# Nanobody variants against an AtuA-like ferredoxin-fold protein

The target is an AtuA-like ferredoxin-fold domain-containing protein from Micrococcales.

Target sequence: MKTPCLGDIAHARAGDKGDTSILMIAPYDRADYAALCARLSPTRIAAQFGTVEGRVSVRPSPGLSALTIVLRAQLNGGVTRATTIDPHGKSLSGCLLDMPLFDEAGAS

Starting nanobody (VHH), numbered sequentially along the chain: QLQLVESGGGLVQAGGSLRLSCTASGSVYAEGWFRQGPGKEREFVAYIHVARGNTYYADSVKGRFTISRDNAKNTLYLQMNSLKSEDTAVYYCAAIVYAPGSRTVWGKGTRVTVSS

Folding the sequences together gives this model.
């Protein structure tokens, strides 16, 4: 089953600075920037990457229609060095772009 | 608290048409239609951004279904043409609201049955 994901409306790049990963994401169309911002909370990003909220920072840059996401590895001396290691071989930007645009339905 | 109310489901013969509606009780940023057929997982049908009207469709419905919105009525529509038995499902409206950390809001669904 295919559902819409962030990659359907946005593009992203990833880089690093030491053991910290820095991602930048921007929509293909400026009209999608607000939706992107609404979906990119530290809570949802932490869940997507299997980390904790305290290691995630989000900085909107509305003049550029972009967001910068910082994934830190260093909380409490860290069990794993880097969030850049993807157990499925997927890049960090690809992992980010796989986030669903709509959350799965809850129980009703 | 945002609520979504679907309507317009029913029984229709194959080849026929049906229009679903979903009225939102408050501001939404993007809305979509999903469906769940008997014994199947919920699947994406279509979505639309409220402000710009950008639309996206699942391959299985392209050319047959049209998503649209009446912003004055805060109502989402799904026009379903050339209906097939495979389109039989409960159709759910879903919405994204502009609030940090917000969850997707889902309607209760409206049943569509396509008979041969």
């Amino acid at each position: 089953m295919k559902t819409p994901c962030l990659g359907d409306i946005a593009h992203a790049r990833a880089g690093d600075k030491g053991d910290t990963s820095i991602l930048m994401i921007a929509p293909y169309d400026r009209a999608d920037y607000a939706a992107l911002c609404a979906r990119l909370s530290p809570t949802r990003i932490a869940a997507q990457f299997g980390t904790v909220e305290g290691r995630v920072s989000v900085r909107p840059s509305p003049g550029l229609s972009a967001l910068t996401i910082v994934l830190r590895a260093q909380l409490n001396g860290g069990v794993t060095r880097a969030t850049t290691i993807d157990p499925h071989g997927k890049s960090l930007s690809g992992c980010l772009l796989d986030m669903p645009l709509f959350d799965e339905a809850g129980a009703s | 608290q945002l609520q979504l109310v679907e309507s317009g489901g029913g029984l229709v013969q194959a080849g026929g048409s049906l229009r679903l509606s979903c009225t939102a009780s408050g501001s939404v940023y993007a809305e979509g239609w999903f469906r769940q057929g008997p014994g199947k997982e919920r699947e994406f049908v279509a979505y639309i951004h409220v402000a710009r009207g950008n639309t996206y469709y699942a391959d299985s419905v392209k050319g047959r279904f049209t998503i649209s919105r009446d912003n004055a009525k805060n109502t989402l529509y799904l026009q379903m043409n050339s209906l097939k038995s495979e389109d039989t499902a409960v159709y759910y409206c879903a919405a994204i609201v502009y609030a940090p950390g917000s969850r997707t809001v889902w309607g209760k669904g409206t049943r569509v049955t396509v008979s041969s």

Every structure here is predicted, and every change in binding is a computational model's judgment of those structures, not a measurement.

## G32I+Y47I

The double mutant G32I+Y47I ranks lower than the starting nanobody, which remains the baseline. Binder Tyr47 originally lies against target Pro4, Leu101 and Phe102, while binder Gly32 only grazes that phenylalanine. The mutant cannot be placed on the target with confidence. Losing the aromatic ring or crowding target Phe102 could be responsible, but the two replacements are not tested separately.

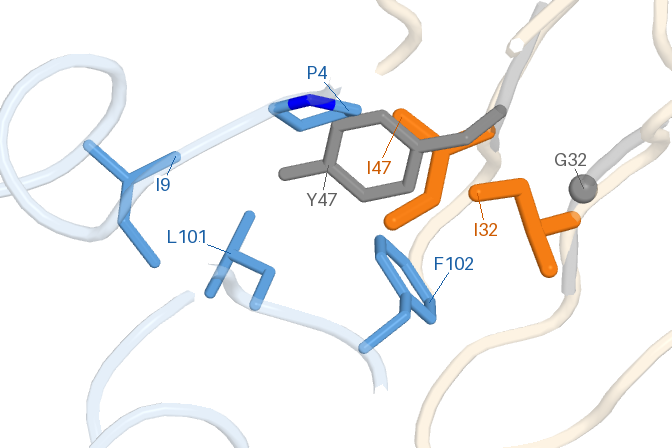
Binder replacements G32I+Y47I near target Pro4, Ile9, Leu101 and Phe102, with old side chains in gray, new ones in orange and target residues in blue. Throughout, dashed lines are the polar contacts of just the one model drawn; the text counts only contacts that most of the models share.

## N54K

N54K leaves the ranking essentially unchanged and is not kept. Binder Asn54 sits at the fringe of target Asp29 and Asp32, and lysine reaches far enough to form a salt bridge with Asp29. Binder Tyr47 also gains a hydrogen bond to target Asp32 but loses contact with target Pro4. The new charge pair may do little more than repay the cost of displacing water.

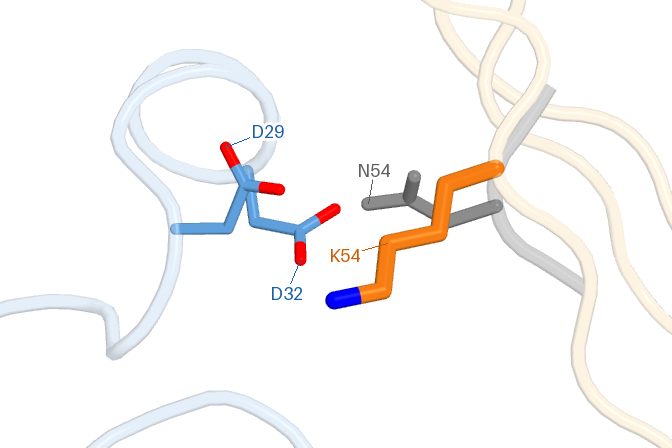
Binder replacement N54K beside target Asp29 and Asp32.

## I96D

With I96D the design ranks lower, and the baseline stands. Binder Ile96 rests against target Arg39, Leu101 and Phe102, whereas the aspartate mutant has no reliable predicted placement. Despite the nearby arginine, a carboxylate is probably costly to bury beside two hydrophobic side chains.

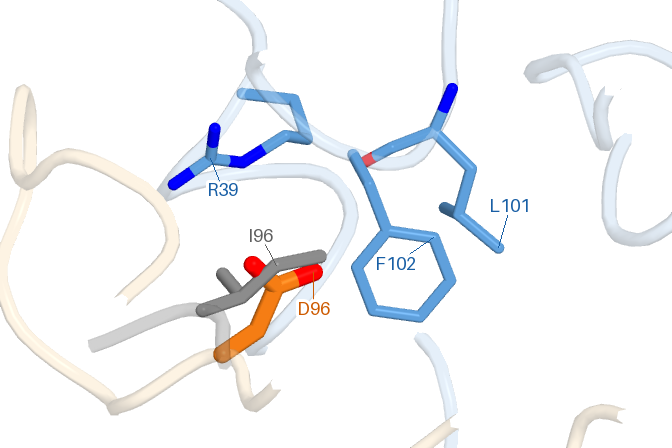
Binder replacement I96D with target Arg39, Leu101 and Phe102.

## I96N+G101N

I96N+G101N ranks higher and becomes the baseline. Binder Asn96 keeps the contact with target Phe102 and trades isoleucine's other packing for a hydrogen bond to the backbone of target Leu101. Binder residue 101 only brushes target Ala38 and Ser41, before and after. Elsewhere, binder Ala30 meets target Phe102, and the backbone of binder Ser102 loses its hydrogen bond to target Arg39. A neutral amide pairing with the target backbone is a plausible source of the gain, although neither replacement is made alone.

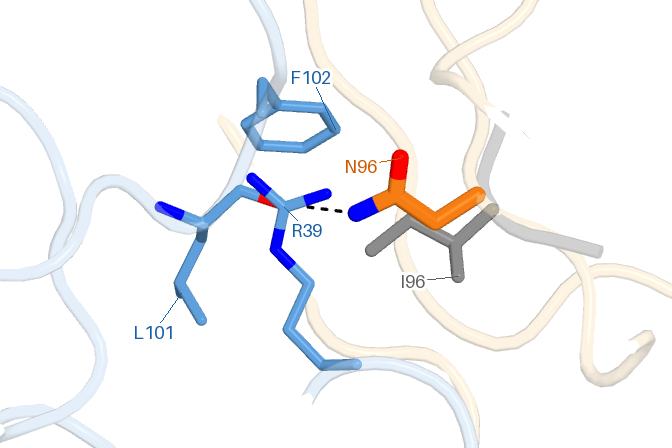
Binder replacement I96N next to target Arg39, Leu101 and Phe102.

## Y98F+T104A

The pair Y98F+T104A ranks lower than the new baseline and is dropped. Binder Phe98 covers target Ala34 and Ala35 just as tyrosine does. Binder Ala104 still touches target Phe102 and Asp103, but lacks the backbone and side-chain hydrogen bonds that threonine makes with Asp103. The contacts point toward position 104, though a contribution from Y98F cannot be excluded.

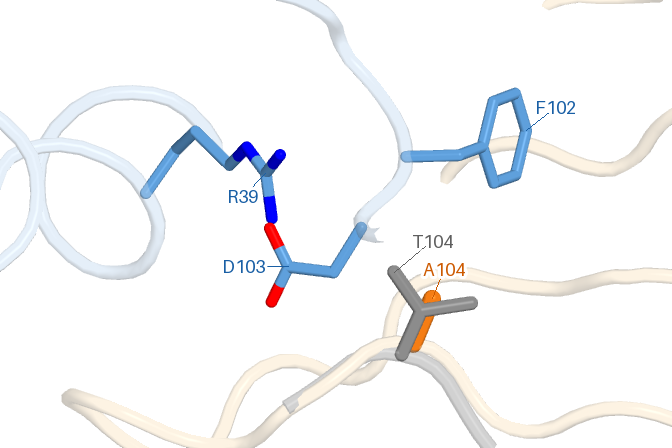
Binder replacement T104A with target Arg39, Phe102 and Asp103.

## T104W

T104W ranks far lower, so threonine stays. In the baseline, binder Thr104 fits closely against target Phe102 and Asp103 and hydrogen bonds to the latter. With tryptophan, no dependable complex is predicted. The indole is probably too large for a place where the two backbones approach so closely.

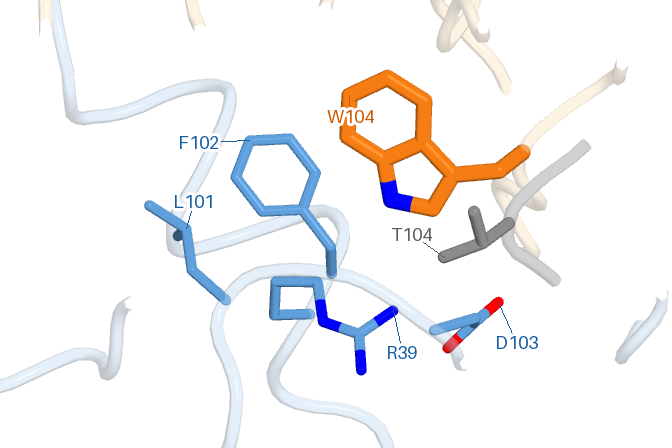
Binder replacement T104W among target Arg39, Leu101, Phe102 and Asp103.

## N96K

The N96K mutant ranks far lower and is set aside. Binder Asn96 bonds to the backbone of target Leu101 and leans on target Phe102, but the lysine mutant's position is too uncertain to assign contacts. A long, positively charged side chain probably cannot reproduce the amide's geometry, and it may be repelled by target Arg39.

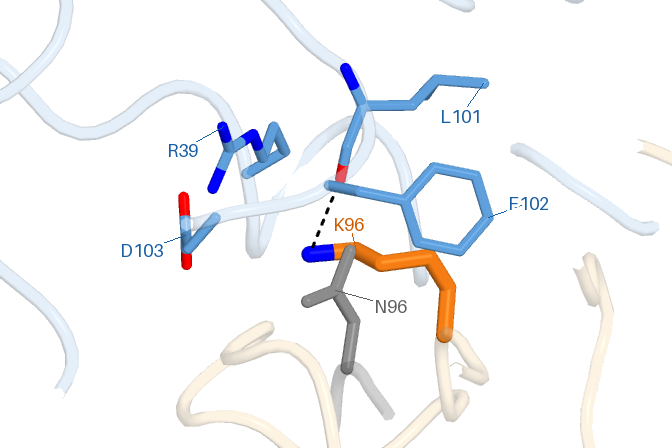
Binder replacement N96K near target Arg39, Leu101, Phe102 and Asp103.

## Y29I

Y29I moves the design lower in the ranking, and tyrosine is retained. Binder Tyr29 lies on Ala35 in a target helix, whereas isoleucine finds no consistent partner. Binder Ala30 and Tyr47 also lose their respective contacts with target Phe102 and Pro4. The aromatic side chain appears to supply reach that the shorter, branched one lacks.

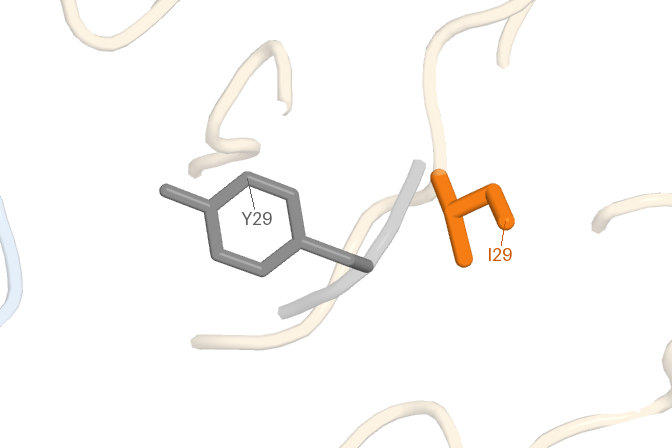
Binder replacement Y29I, with the old binder superimposed on the new pose and no target residue near enough to draw.

## H49L

H49L ranks far higher and is carried into the baseline. Binder His49 touches and hydrogen bonds to target Asp32, while leucine gives up that bond and settles against target Ile9. Binder Tyr47 gains a hydrogen bond to target Asp8, and binder Tyr29 now reaches target Ala38. A nonpolar side chain may suit this spot better than an imidazole and let its neighbors seat more favorably. An existing hydrogen bond is therefore not always worth preserving.

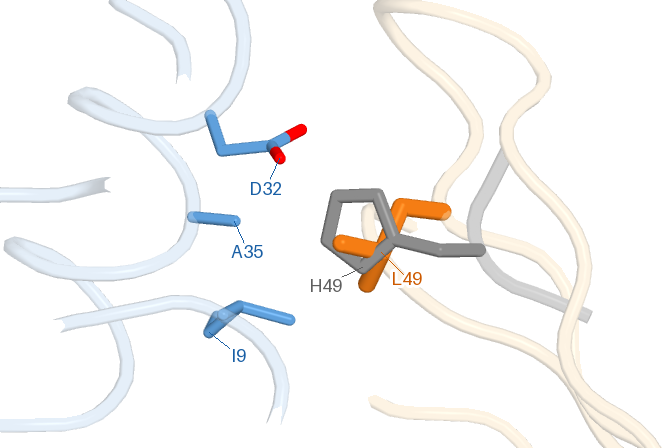
Binder replacement H49L with target Ile9, Asp32 and Ala35.

## Y29D+T104W

Y29D+T104W ranks far lower, and neither replacement is kept. The mutant removes both the binder ring that covers target Ala35 and Ala38 and the binder threonine bonded to target Asp103, and it yields no trustworthy arrangement. Since T104W alone causes a large drop on an earlier baseline, this result says little about aspartate at position 29.

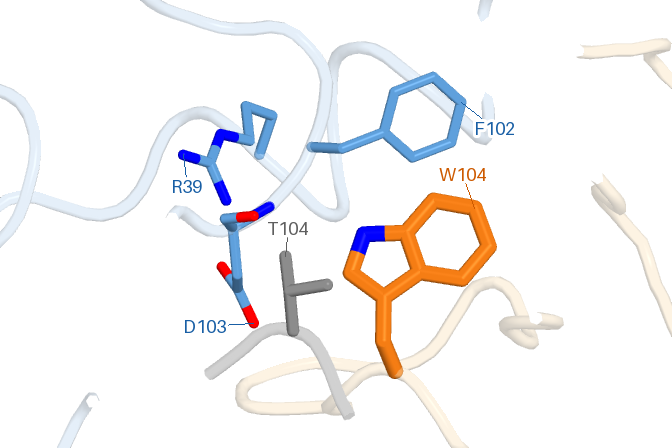
Binder replacement T104W beside target Arg39, Phe102 and Asp103.

## N96T

A far lower rank follows N96T, leaving the baseline as it is. Binder Thr96 still contacts target Phe102, but the hydrogen bond to the backbone of target Leu101 disappears. Threonine's hydroxyl lies closer to the main chain than asparagine's amide and probably cannot span the gap. Being small and polar does not seem to be enough here.

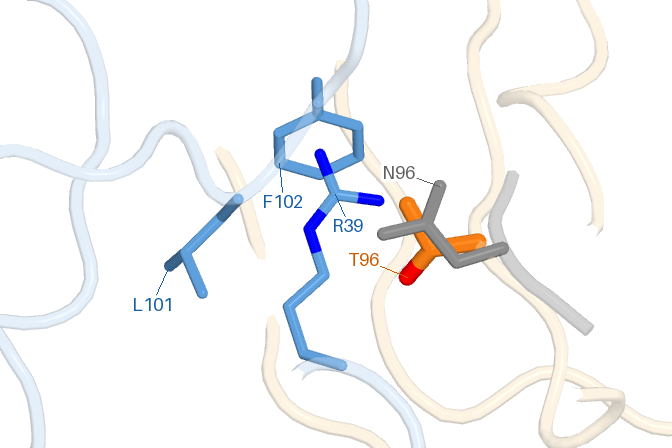
Binder replacement N96T near target Arg39, Leu101 and Phe102.

## N96F

N96F ranks lower and is not adopted. Binder Phe96 spreads across target Ala35, Ala38, Arg39, Leu101 and Phe102, but cannot make asparagine's hydrogen bond. Binder Trp106 also loses contact with target Glu104. The broader packing may partly compensate for the missing bond, which would explain why the drop is smaller than with threonine.

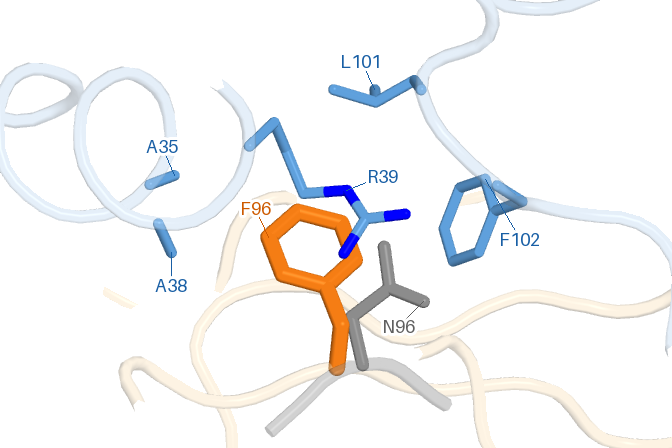
Binder replacement N96F among target Ala35, Ala38, Arg39, Leu101 and Phe102.

## N54P+T104N

The combination N54P+T104N ranks far lower and is discarded. Binder Pro54 loses asparagine's marginal contact with target Asp32. Binder Asn104 stays against target Phe102 and Asp103 and still bonds to the Asp103 backbone, but lacks threonine's other hydrogen bonds. Binder Ala30 and Trp106 lose some packing as well. Poorer pairing at position 104, a loop strained by proline, or both could account for the fall.

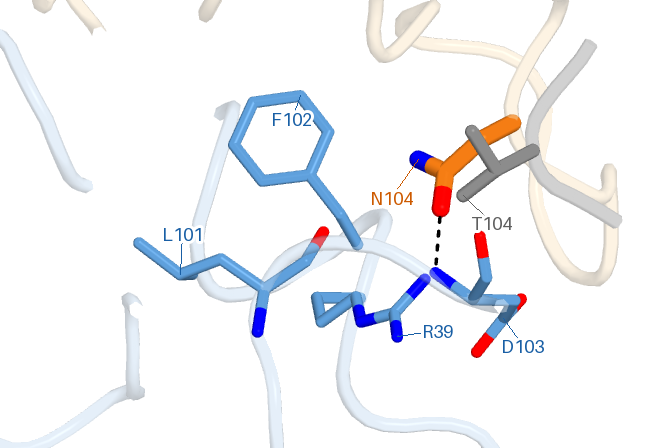
Binder replacement T104N with target Arg39, Leu101, Phe102 and Asp103.

## A94N+S102Q

With A94N+S102Q the design ranks far lower, and the baseline holds. Binder Ala94 abuts target Phe102, and binder Ser102 hydrogen bonds through its backbone to target Arg44. The prediction does not settle on a placement for the mutant. A larger, polar residue at position 94 may crowd the target phenylalanine, but the glutamine's share of the effect is unknown.

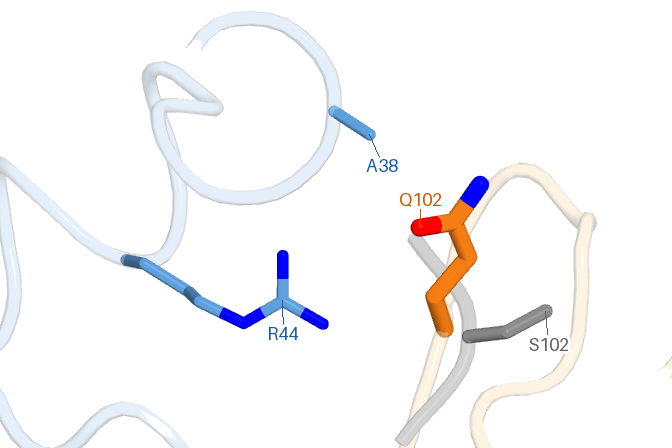
Binder replacement S102Q, with the mutant superimposed on the earlier design's pose, near target Ala38 and Arg44.

## T104K

T104K ranks far lower and is not carried forward. Binder Thr104 fits against target Phe102 and Asp103, while lysine, like tryptophan, leaves the complex without a well-defined structure. The site seems to have little room for a long side chain, and a positive charge near target Arg39 may add to the penalty.

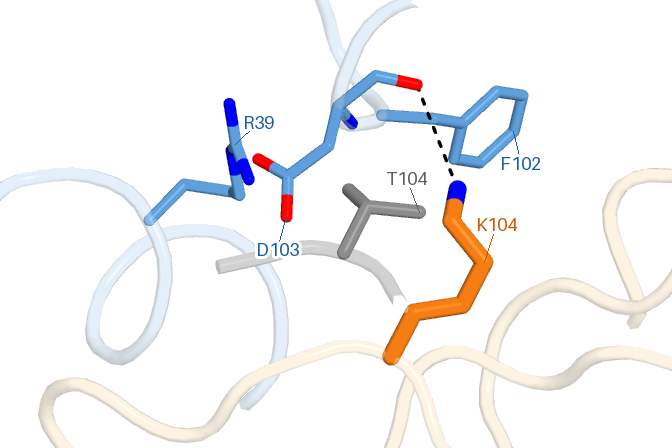
Binder replacement T104K next to target Arg39, Phe102 and Asp103.

## S102T

S102T ranks about level with the baseline, which keeps serine. Either residue at binder position 102 hydrogen bonds to target Arg44 through its backbone, so the extra methyl group probably matters little. A new contact between binder Arg103 and target Asp103 brings no evident benefit.

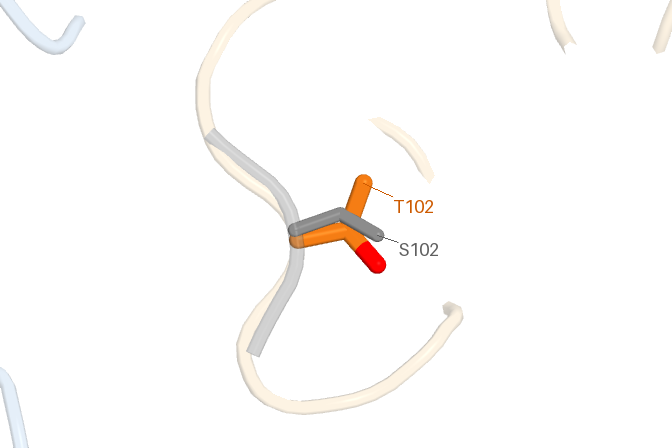
Binder replacement S102T, with no target residue close enough to be shown.

## R52S

The R52S mutant ranks higher and becomes the baseline. Binder Arg52 lies against target Asp29 and Ala31 and forms salt bridges with target Asp29 and Asp32. Serine keeps the Asp29 contact and hydrogen bonds to Asp32 through both its backbone and its side chain. Binder Asn54 gains a hydrogen bond to target Asp29, while binder Thr104 loses one to target Asp103. Short polar groups may pair with these aspartates at less cost than a flexible arginine that must be held still.

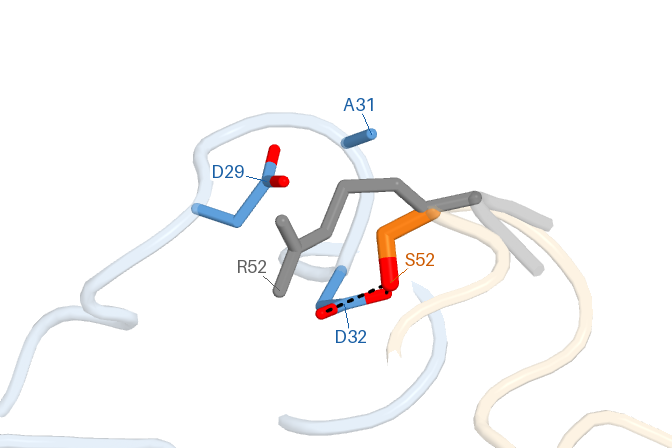
Binder replacement R52S with target Asp29, Ala31 and Asp32.

## L49V

L49V makes no appreciable difference to the rank, and leucine stays. In this baseline, binder Leu49 touches target Ile9 and Asp32, whereas valine reaches only Asp32. The Ile9 contact thus appears dispensable, suggesting that the advantage over histidine comes more from having an aliphatic side chain here than from that particular contact.

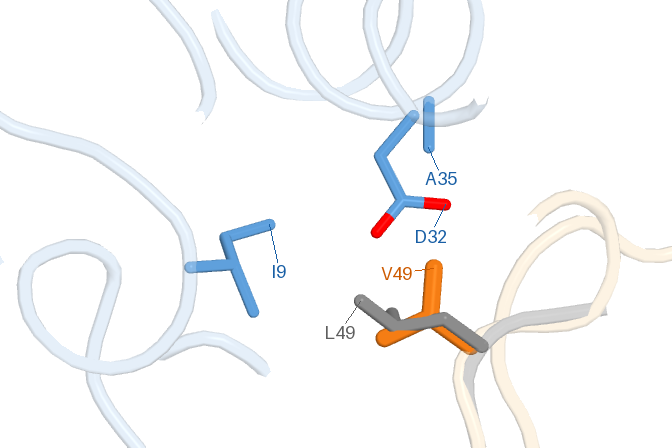
Binder replacement L49V near target Ile9, Asp32 and Ala35.

## R103G

The ranking holds roughly steady with R103G, and the baseline is unchanged. Binder residue 103 only skims target Arg44 and Asp103, whether it is arginine or glycine. Binder Glu43, Tyr98 and Ser102 lose their respective contacts with target Met1, Ala34 and Arg44, which suggests that those interactions contribute little.

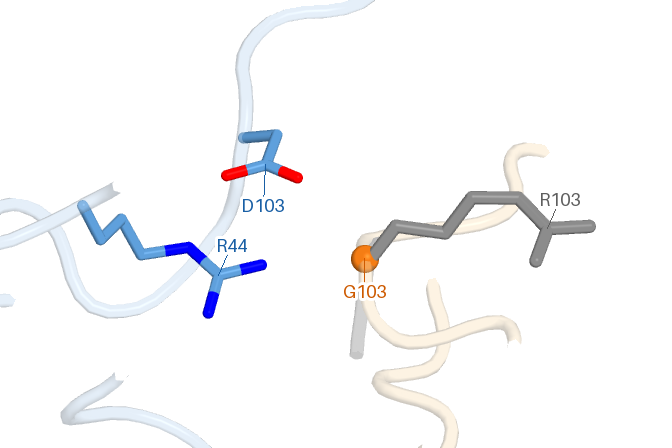
Binder replacement R103G beside target Arg44 and Asp103.

## H49L+R52S+I96N+G101N

The best design of the series carries H49L+R52S+I96N+G101N. It ranks far higher than the starting nanobody, and its interface is predicted with confidence.

Final sequence: QLQLVESGGGLVQAGGSLRLSCTASGSVYAEGWFRQGPGKEREFVAYILVASGNTYYADSVKGRFTISRDNAKNTLYLQMNSLKSEDTAVYYCAANVYAPNSRTVWGKGTRVTVSS

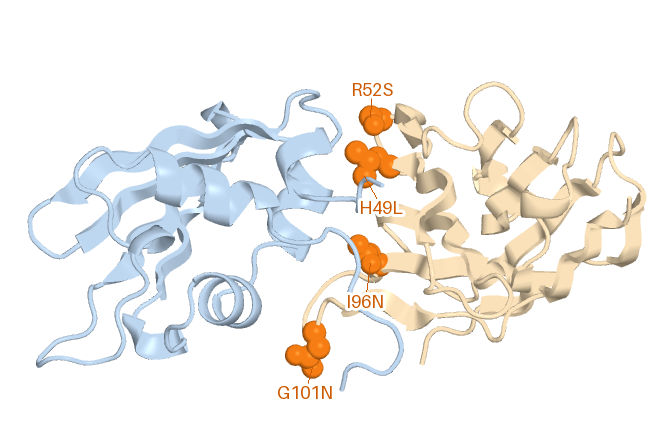
The whole final complex, with the target in pale blue, the binder in pale orange and side chains that differ from the start as orange spheres.

## What the predictions favor

The predictions favor a binder that fits closely around the target loop from Leu101 to Ala105 and hydrogen bonds to its backbone. Target Phe102 is the center, surrounded by binder Ala30, Phe34, Tyr47, Asn96 and Thr104. At binder position 96 the preference is for asparagine, whose neutral amide reaches the backbone of target Leu101. At position 104 it is for threonine, which bonds to the backbone of target Asp103, as does binder Trp106.

Around this core, the predictions favor tyrosine at binder position 29, lying along the target helix at Ala35 to Arg39, and an aliphatic residue at position 49, either leucine or valine. Binder Tyr47 links target Pro4 and Asp8 to the central loop, although its contribution is not isolated. Opposite target Asp29 and Asp32, serine at binder position 52 is preferred to arginine, and a salt bridge from position 54 adds no predicted affinity. Binder positions 102 and 103 tolerate the single replacements tried.

The changes to avoid in the binder are tryptophan or lysine at position 104, isoleucine at position 29, and charged residues, threonine or phenylalanine at position 96. Enlarging binder Gly32 or Ala94 beside target Phe102 is also suspect, though the evidence comes only from double mutants. Across the series, modelled binding appears to benefit more from side chains of suitable length and hydrogen-bonding geometry than from added bulk or complementary charge.